Engineer: A phenylalanine in a loop of our target, a Mut/NUDIX family protein, meets both helices of a 66-residue minibinder.

The target sequence is: MTVPIFGDKIDDQHYTARYGVYAVIPNSAKTEIILVQAPNGAWFLPGGEIETGESQLQALERELVEELGFSANIGYYYGQADEYFYSRHRDTYYYNPAYLYEVTSFQAISKPLEDFNHLAWFPIGDAIAVLKRGSHRWGVEEWQKKHH

The starting binder is: MKGLTPEELAAKRKENLVKAKKSFETQLGLAIAKGAPQKELERILRKGASLAEFIMFADPDEEDWF

The two are predicted to dock like this:
């Protein structure tokens, strides 16, 4: 199967790889998902960069505690979606594979360790409309297909 | 909603830097208290520096995050 690709890859451009793992986290009614607003105002799925020595699941578990204060049961794996973008503030072209997971249940075990983000629950359609990255929208759309 | 005015953006950046400082001071303190290895302390410091750069210089609603 072909990995979905988002953003415009520029031929002959060097891209720095940054591998990310992200989660679709529905409420119990499966009517809303939680999103994270970065300090610049953009909305993203919870998650982040996989660091040296981490598996995808280790990274996701760490990010969910850091960003949300959640202990989570990570379930279905939707797949990889690739994002190509230019970071203006870092003057760097990034290749950012995103590995998209469903969280099947969670418990708030602390306040988020990273309280500089804003968190909000969005109805599914609103979430798709506000998500900054196409790869993240793809993950939510895959969740919708599974739970349709 | 339209983007923030320059004055509102500056105030938001200042607010976010204060929050970021508190967050990373707390994370660093917790890591030190539990005897975390040097690599973990370096990770926390690197993340804090990257966040400060993002807050100060990233355009509103930019695709790159942290």
């Amino acid at each position: 199967m072909t990995v979905p690709i988002f953003g415009d890859k520029i031929d002959d451009q060097h891209y720095t790889a940054r591998y990310g793992v992200y989660a679709v986290i529905p409420n119990s009614a499966k009517t809303e998902i939680i999103l994270v607003q970065a300090p610049n105002g953009a909305w993203f799925l919870p998650g982040g960069e996989i660091e040296t020595g981490e598996s995808q699941l280790q990274a996701l578990e760490r990010e969910l505690v850091e960003e949300l204060g959640f202990s989570a049961n990570i379930g279905y794996y939707y797949g990889q979606a690739d994002e190509y973008f230019y970071s203006r503030h870092r003057d760097t072209y990034y290749y950012n594979p995103a590995y998209l997971y469903e969280v099947t249940s969670f418990q708030a075990i602390s306040k988020p360790l990273e309280d500089f983000n804003h968190l909000a629950w969005f109805p599914i359609g609103d979430a798709i409309a506000v998500l900054k990255r196409g790869s993240h929208r793809w993950g939510v759309e895959e969740w919708q297909k599974k739970h349709h | 909603m339209k983007g923030l005015t320059p004055e509102e953006l500056a105030a938001k950046r200042k607010e976010n830097l204060v929050k970021a400082k508190k967050s990373f001071e707390t994370q660093l303190g917790l890591a030190i208290a539990k005897g975390a290895p040097q690599k973990e302390l370096e990770r926390i410091l690197r993340k804090g520096a990257s966040l400060a750069e993002f807050i100060m210089f990233a355009d509103p609603d930019e695709e790159d995050w942290f």

Analyst: That is target Phe116. Beyond the helices, the binder's acidic tail lies among target Arg88, His89, Arg90 and Lys132. The structures are computed, so read every effect on binding as a prediction, not a measurement. Each design is compared with its parent, the best so far, and replaces it only by improving on it.

Engineer: Is E62L likely to gain or lose affinity?

Analyst: Likely to lose it. In the tail, Glu62 hydrogen-bonds to target His89 and the backbone of Arg88. Leucine's side chain can do neither, which may explain the loss, though the design has no reliable pose.

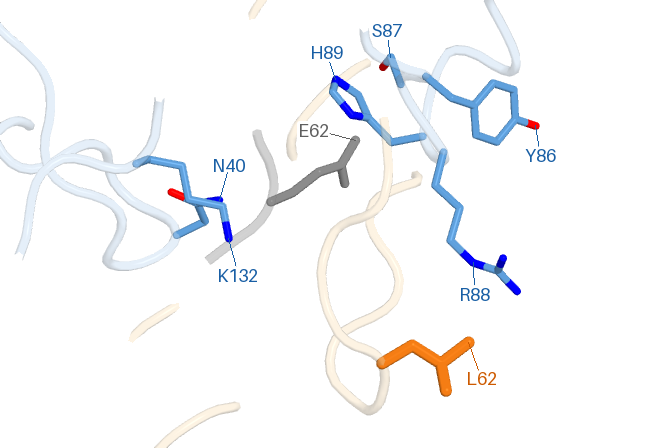
E62L laid onto the parent's pose, with the old side chain gray, the new one orange and target residues, including Arg88 and His89, blue. Dashes in these pictures mark polar contacts in a single prediction; the description keeps to bonds found in a majority of the models.

Engineer: Would K12R with D64N hurt the interaction?

Analyst: Yes, it likely hurts. Lys12 in helix 1 has no stable contact, whereas the tail's Asp64 forms salt bridges with target Arg18 and Arg90. Neutralizing that charge is the likelier cause, but the new placement is uncertain.

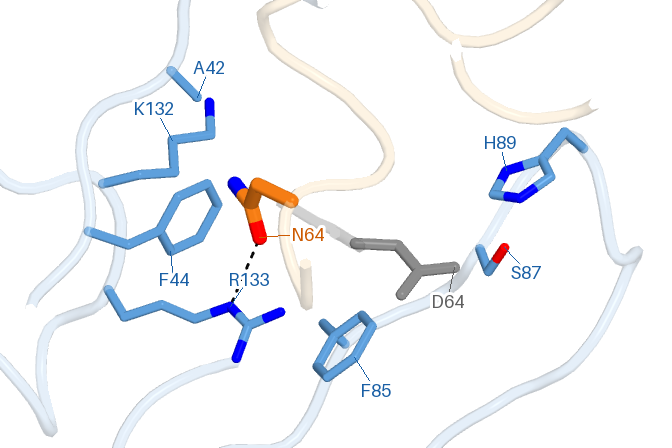
D64N near target Phe85, Ser87 and His89.

Engineer: Does F24Y leave binding intact?

Analyst: No, it is predicted to impair binding. Phe24 in helix 1 rests against target Phe116. An added hydroxyl may fit poorly there, although no dependable pose confirms it.

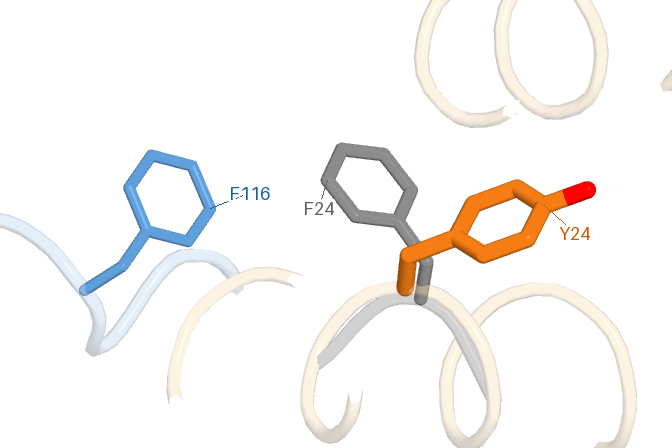
F24Y laid onto the parent's pose beside target Phe116.

Engineer: What would you expect K19N with E62Q to do to binding?

Analyst: Probably weaken it. Asparagine shortens the helix 1 side chain lying against target Phe116, and glutamine removes the tail's charge beside target Arg88. Either could matter, and the new contacts are unresolved.

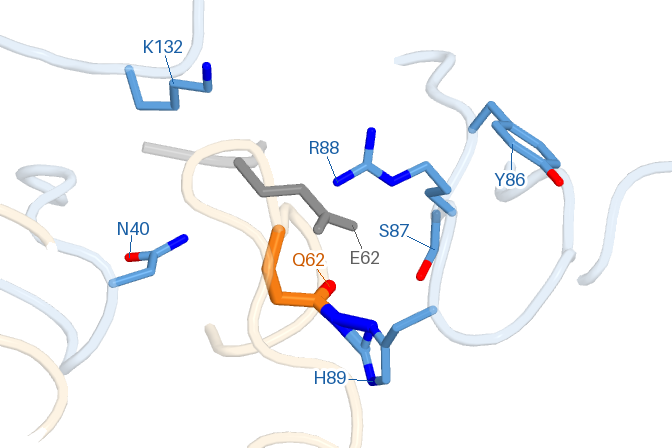
E62Q near target Asn40, Arg88 and His89.

Engineer: Tell me whether W65V affects binding.

Analyst: It doesn't appear to in the predictions, so the parent stays. The tail's Trp65 touches target Ala38, Phe44 and Glu67. Valine is much smaller, and without a trustworthy pose, the contacts don't explain this tolerance.

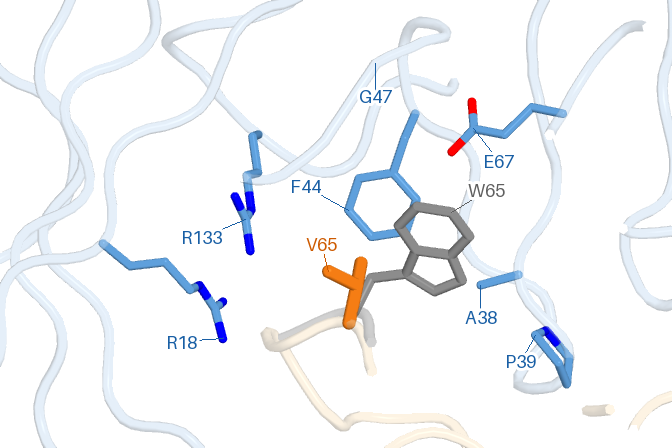
W65V near target Ala38, Phe44 and Glu67.

Engineer: Is the effect of L51R with W65Y positive, negative or null?

Analyst: Strongly positive for predicted affinity, making this the new parent. In helix 2, Arg51 keeps leucine's contact with target Phe116 and adds a salt bridge to Glu114. Binder Tyr65 still meets target Ala38 and Phe44, trades Glu67 for Pro39, and hydrogen-bonds to Asn117. Both combine packing with a polar partner, so either may contribute.

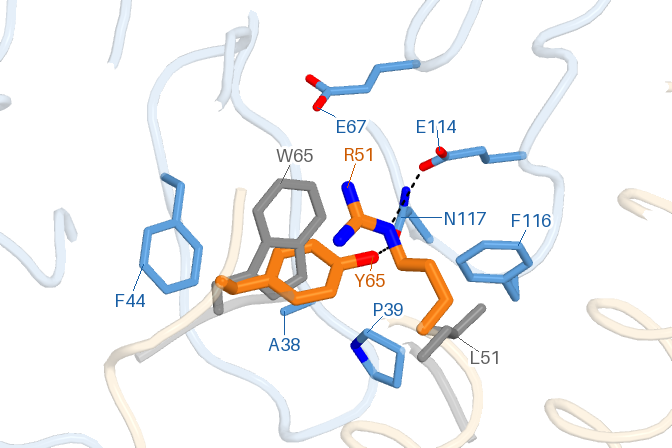
W65Y and L51R with target Phe44, Glu114, Phe116 and Asn117.

Engineer: Does N16T with E62F stand to gain or lose affinity?

Analyst: It likely loses. Thr16 in helix 1 settles against target Pro39, which asparagine only grazes. Binder Phe62 still touches target Arg88 but gives up glutamate's hydrogen bonds to Asn40, Arg88 and His89, plausibly the larger effect.

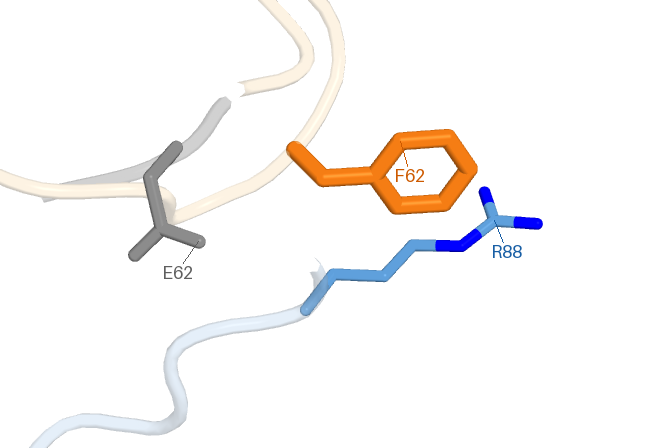
E62F beside target Arg88, with the parent laid onto the new pose.

Engineer: Is S50A with D59N likely to hurt?

Analyst: No, it is predicted to help, and both carry forward. Ala50 in helix 2 loses serine's hydrogen bond to target Arg90. In the tail, Asn59 loses a salt bridge to target Arg88 but keeps its backbone bond to Asn40. Those losses don't explain a gain, though binder Glu53 now hydrogen-bonds to target His89, and binder Phe57 leans on that same ring.

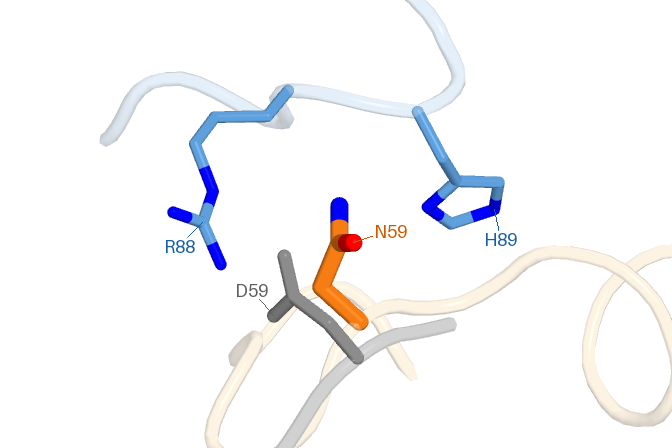
D59N near target Arg88 and His89.

Engineer: Does binding survive S23D with D64E intact?

Analyst: No, predicted binding suffers badly, with no clear pose. Ser23 in helix 1 hydrogen-bonds to the backbone of target Leu113, and aspartate lacks its donor hydroxyl. Binder Glu64 keeps aspartate's charge, but may be too long to preserve the bonds to target Ser87 and Arg90.

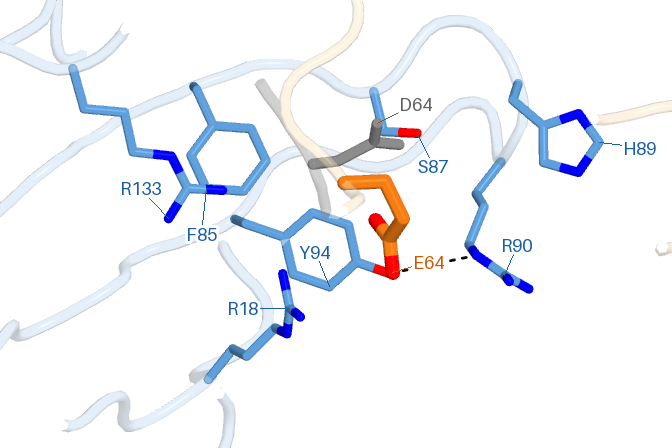
D64E near target Phe85, Ser87 and Arg90.

Engineer: What should F54V with I55Y do to binding strength?

Analyst: Probably weaken it greatly. In helix 2, Phe54 covers target Ala38, Pro39 and Asn40, while its neighbor Ile55 meets target Pro39 and Phe116. Valine may leave a gap and tyrosine may crowd the patch, but the design cannot be placed reliably.

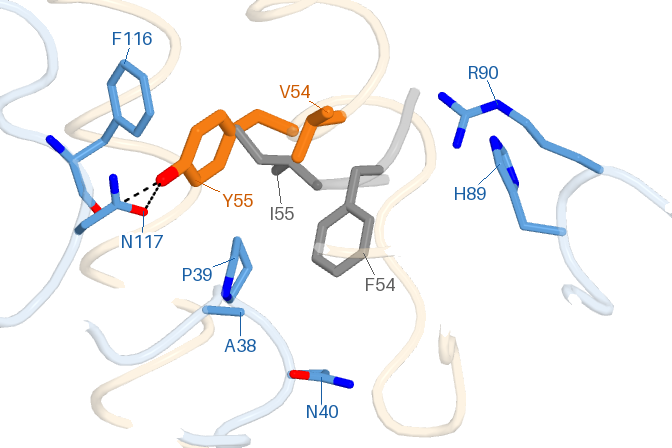
F54V and I55Y near target Ala38, Pro39, Asn40 and Phe116.

Engineer: Does F57L with P60L affect binding?

Analyst: It seems to: predicted binding weakens sharply. Binder Phe57 lies against target His89, while binder Pro60 only brushes target Asn40. Losing the aromatic contact or proline's rigidity could be responsible, though the new arrangement is uncertain.

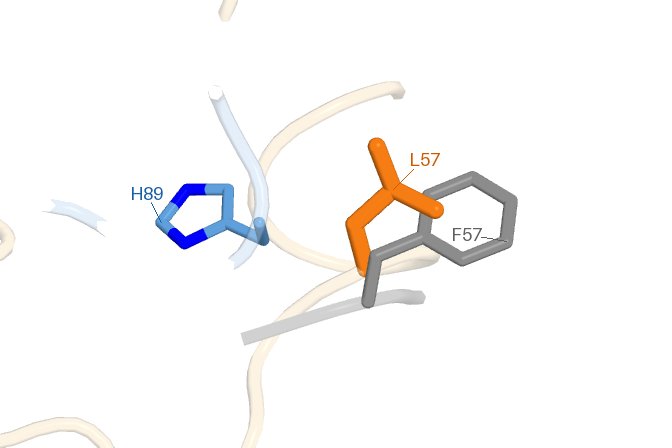
F57L beside target His89.

Engineer: Is Q27M positive, negative or null for affinity?

Analyst: Positive, as modelled, and it becomes the parent. Gln27 in helix 1 touches target Leu113; methionine keeps that contact and also reaches Glu66 and Glu114. Its flexible, nonpolar chain probably suits the leucine and the glutamates' carbon stems. Binder Ser23 also gains a hydrogen bond to the backbone of target Asp115.

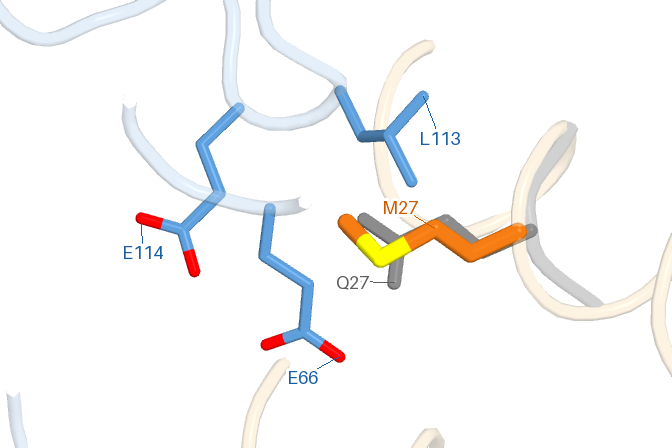
Q27M with target Glu66, Leu113 and Glu114.

Engineer: Assess whether S23T with R51G gains or loses affinity.

Analyst: It likely loses a great deal. Binder Thr23 still hydrogen-bonds to target Leu113 and Asp115, but binder Gly51 gives up both the salt bridge to target Glu114 and the contact with Phe116. Glycine also tends to destabilize helices, making it the stronger suspect.

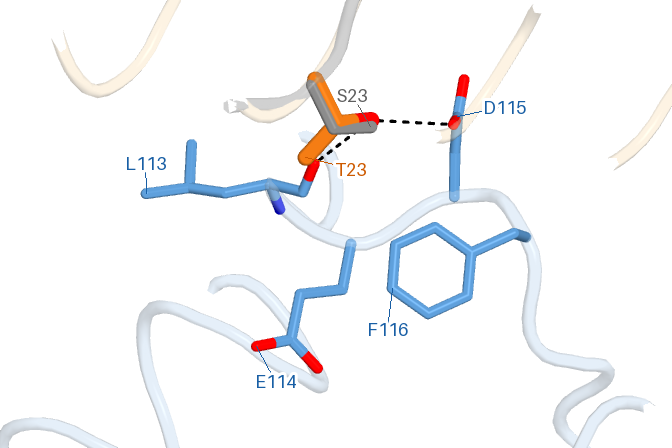
S23T with target Leu113, Asp115 and Phe116.

Engineer: Would R51M with E63R hurt the interaction?

Analyst: Yes, it likely does. Binder Met51 stays against target Phe116 but cannot pair its charge with Glu114 as arginine does. In the tail, Arg63 turns a repulsion from target Glu83 into a salt bridge. That apparently falls short of compensating, and binder Glu53 also loses its bonds to target His89 and Arg90.

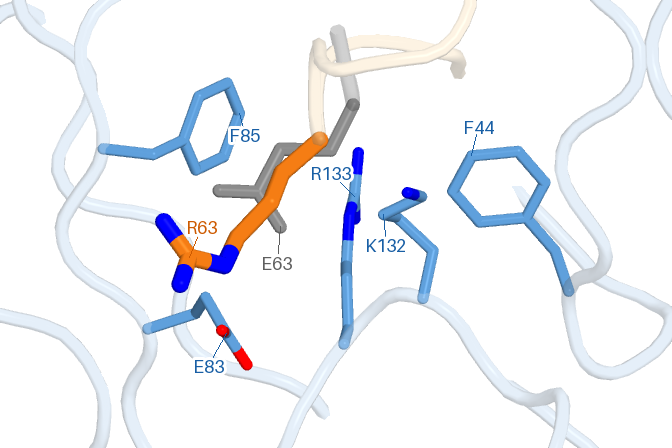
E63R with target Glu83, Phe85, Lys132 and Arg133.

Engineer: Does A20L with A58S leave binding intact?

Analyst: No, it is expected to impair it. Leu20 in helix 1 touches target Phe116 as alanine does, and Ser58, just past helix 2, adds a hydrogen bond to target Asn40. The cost may lie in the tail, where Asp61 and Glu62 lose backbone bonds to target Lys132 and Asn40, respectively.

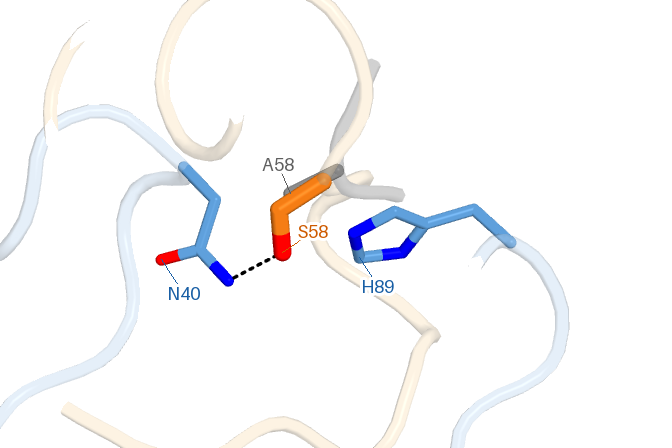
A58S with target Asn40 and His89.

Engineer: What do you expect from S23K with F66Y?

Analyst: Probably much weaker binding. Binder Lys23 loses serine's hydrogen bonds to the target backbone. The terminal Phe66 nestles among target Arg18, Phe85, Tyr94 and Asn96, whereas tyrosine lands by Phe44 and Asn117. The pose shifts, and either substitution could drive that.

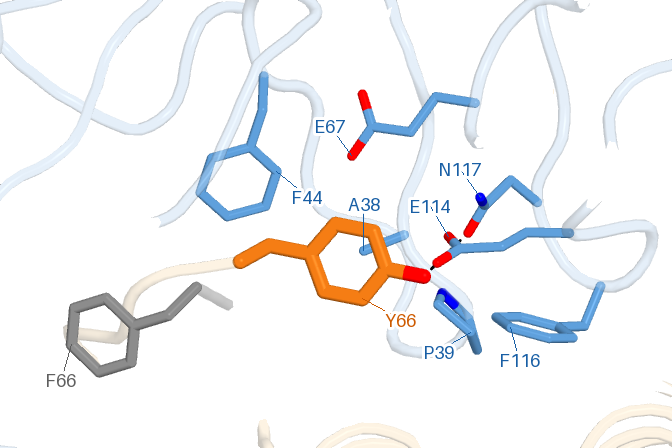
F66Y with target Ala38, Pro39, Phe44 and Asn117.

Engineer: Tell me whether F54H with F66I changes binding.

Analyst: It seems to: modelled binding weakens. Binder His54 keeps target Pro39 and Asn40 but loses Ala38. Binder Ile66 retains only target Arg18, losing the other packing and a backbone bond to Glu49. Both sites may prefer phenylalanine's broad nonpolar face.

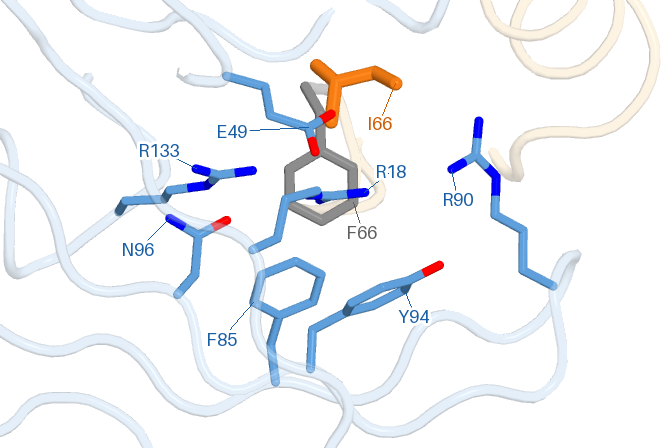
F66I near target Arg18, Glu49, Phe85 and Tyr94.

Engineer: Is the effect of S23R with E62D positive, negative or null?

Analyst: Strongly negative for predicted affinity, with no credible pose. Arginine may be too bulky where binder Ser23 meets the target backbone, and aspartate may be too short to reproduce glutamate's bonds to target Arg88 and His89.

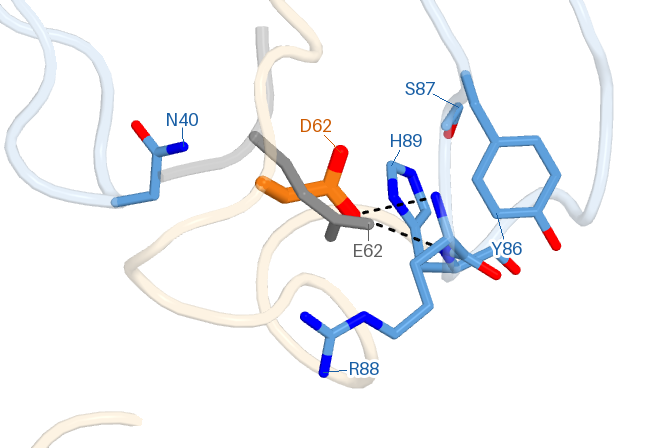
E62D near target Asn40, Arg88 and His89.

Engineer: Which design comes out best overall?

Analyst: The one carrying Q27M, S50A, L51R, D59N and W65Y. It is predicted to bind far better than the start, with a confidently modelled interface.

Its sequence is: MKGLTPEELAAKRKENLVKAKKSFETMLGLAIAKGAPQKELERILRKGAARAEFIMFANPDEEDYF

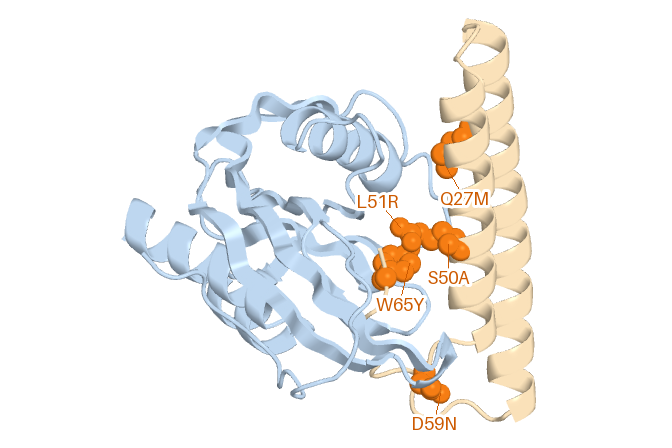
The whole final complex, with the target pale blue, the binder pale orange and side chains that differ from the start as orange spheres.

Engineer: What does this target want from a binder?

Analyst: Along the target loop from Leu113 to Asn117, the predictions favor packing combined with specific polar bonds. On the binder, that means phenylalanine at 24, flexible, nonpolar methionine at 27, small, hydrogen-bonding serine at 23, and arginine at 51 to engage target Glu114 and Phe116 together. They also favor binder Phe54 and Ile55 over target Pro39, and binder Phe57 against target His89.

In the tail, they favor Glu62 and Asp64 facing target Ser87 through Arg90, tyrosine at 65 to reach target Asn117, and phenylalanine at 66. They disfavor neutralizing or resizing those two acids, putting bulk or charge at 23, removing the charge at 51, and replacing the interface phenylalanines. Most of these preferences rest on paired substitutions, so the clearest individual evidence is for binder Phe24, Met27 and Glu62.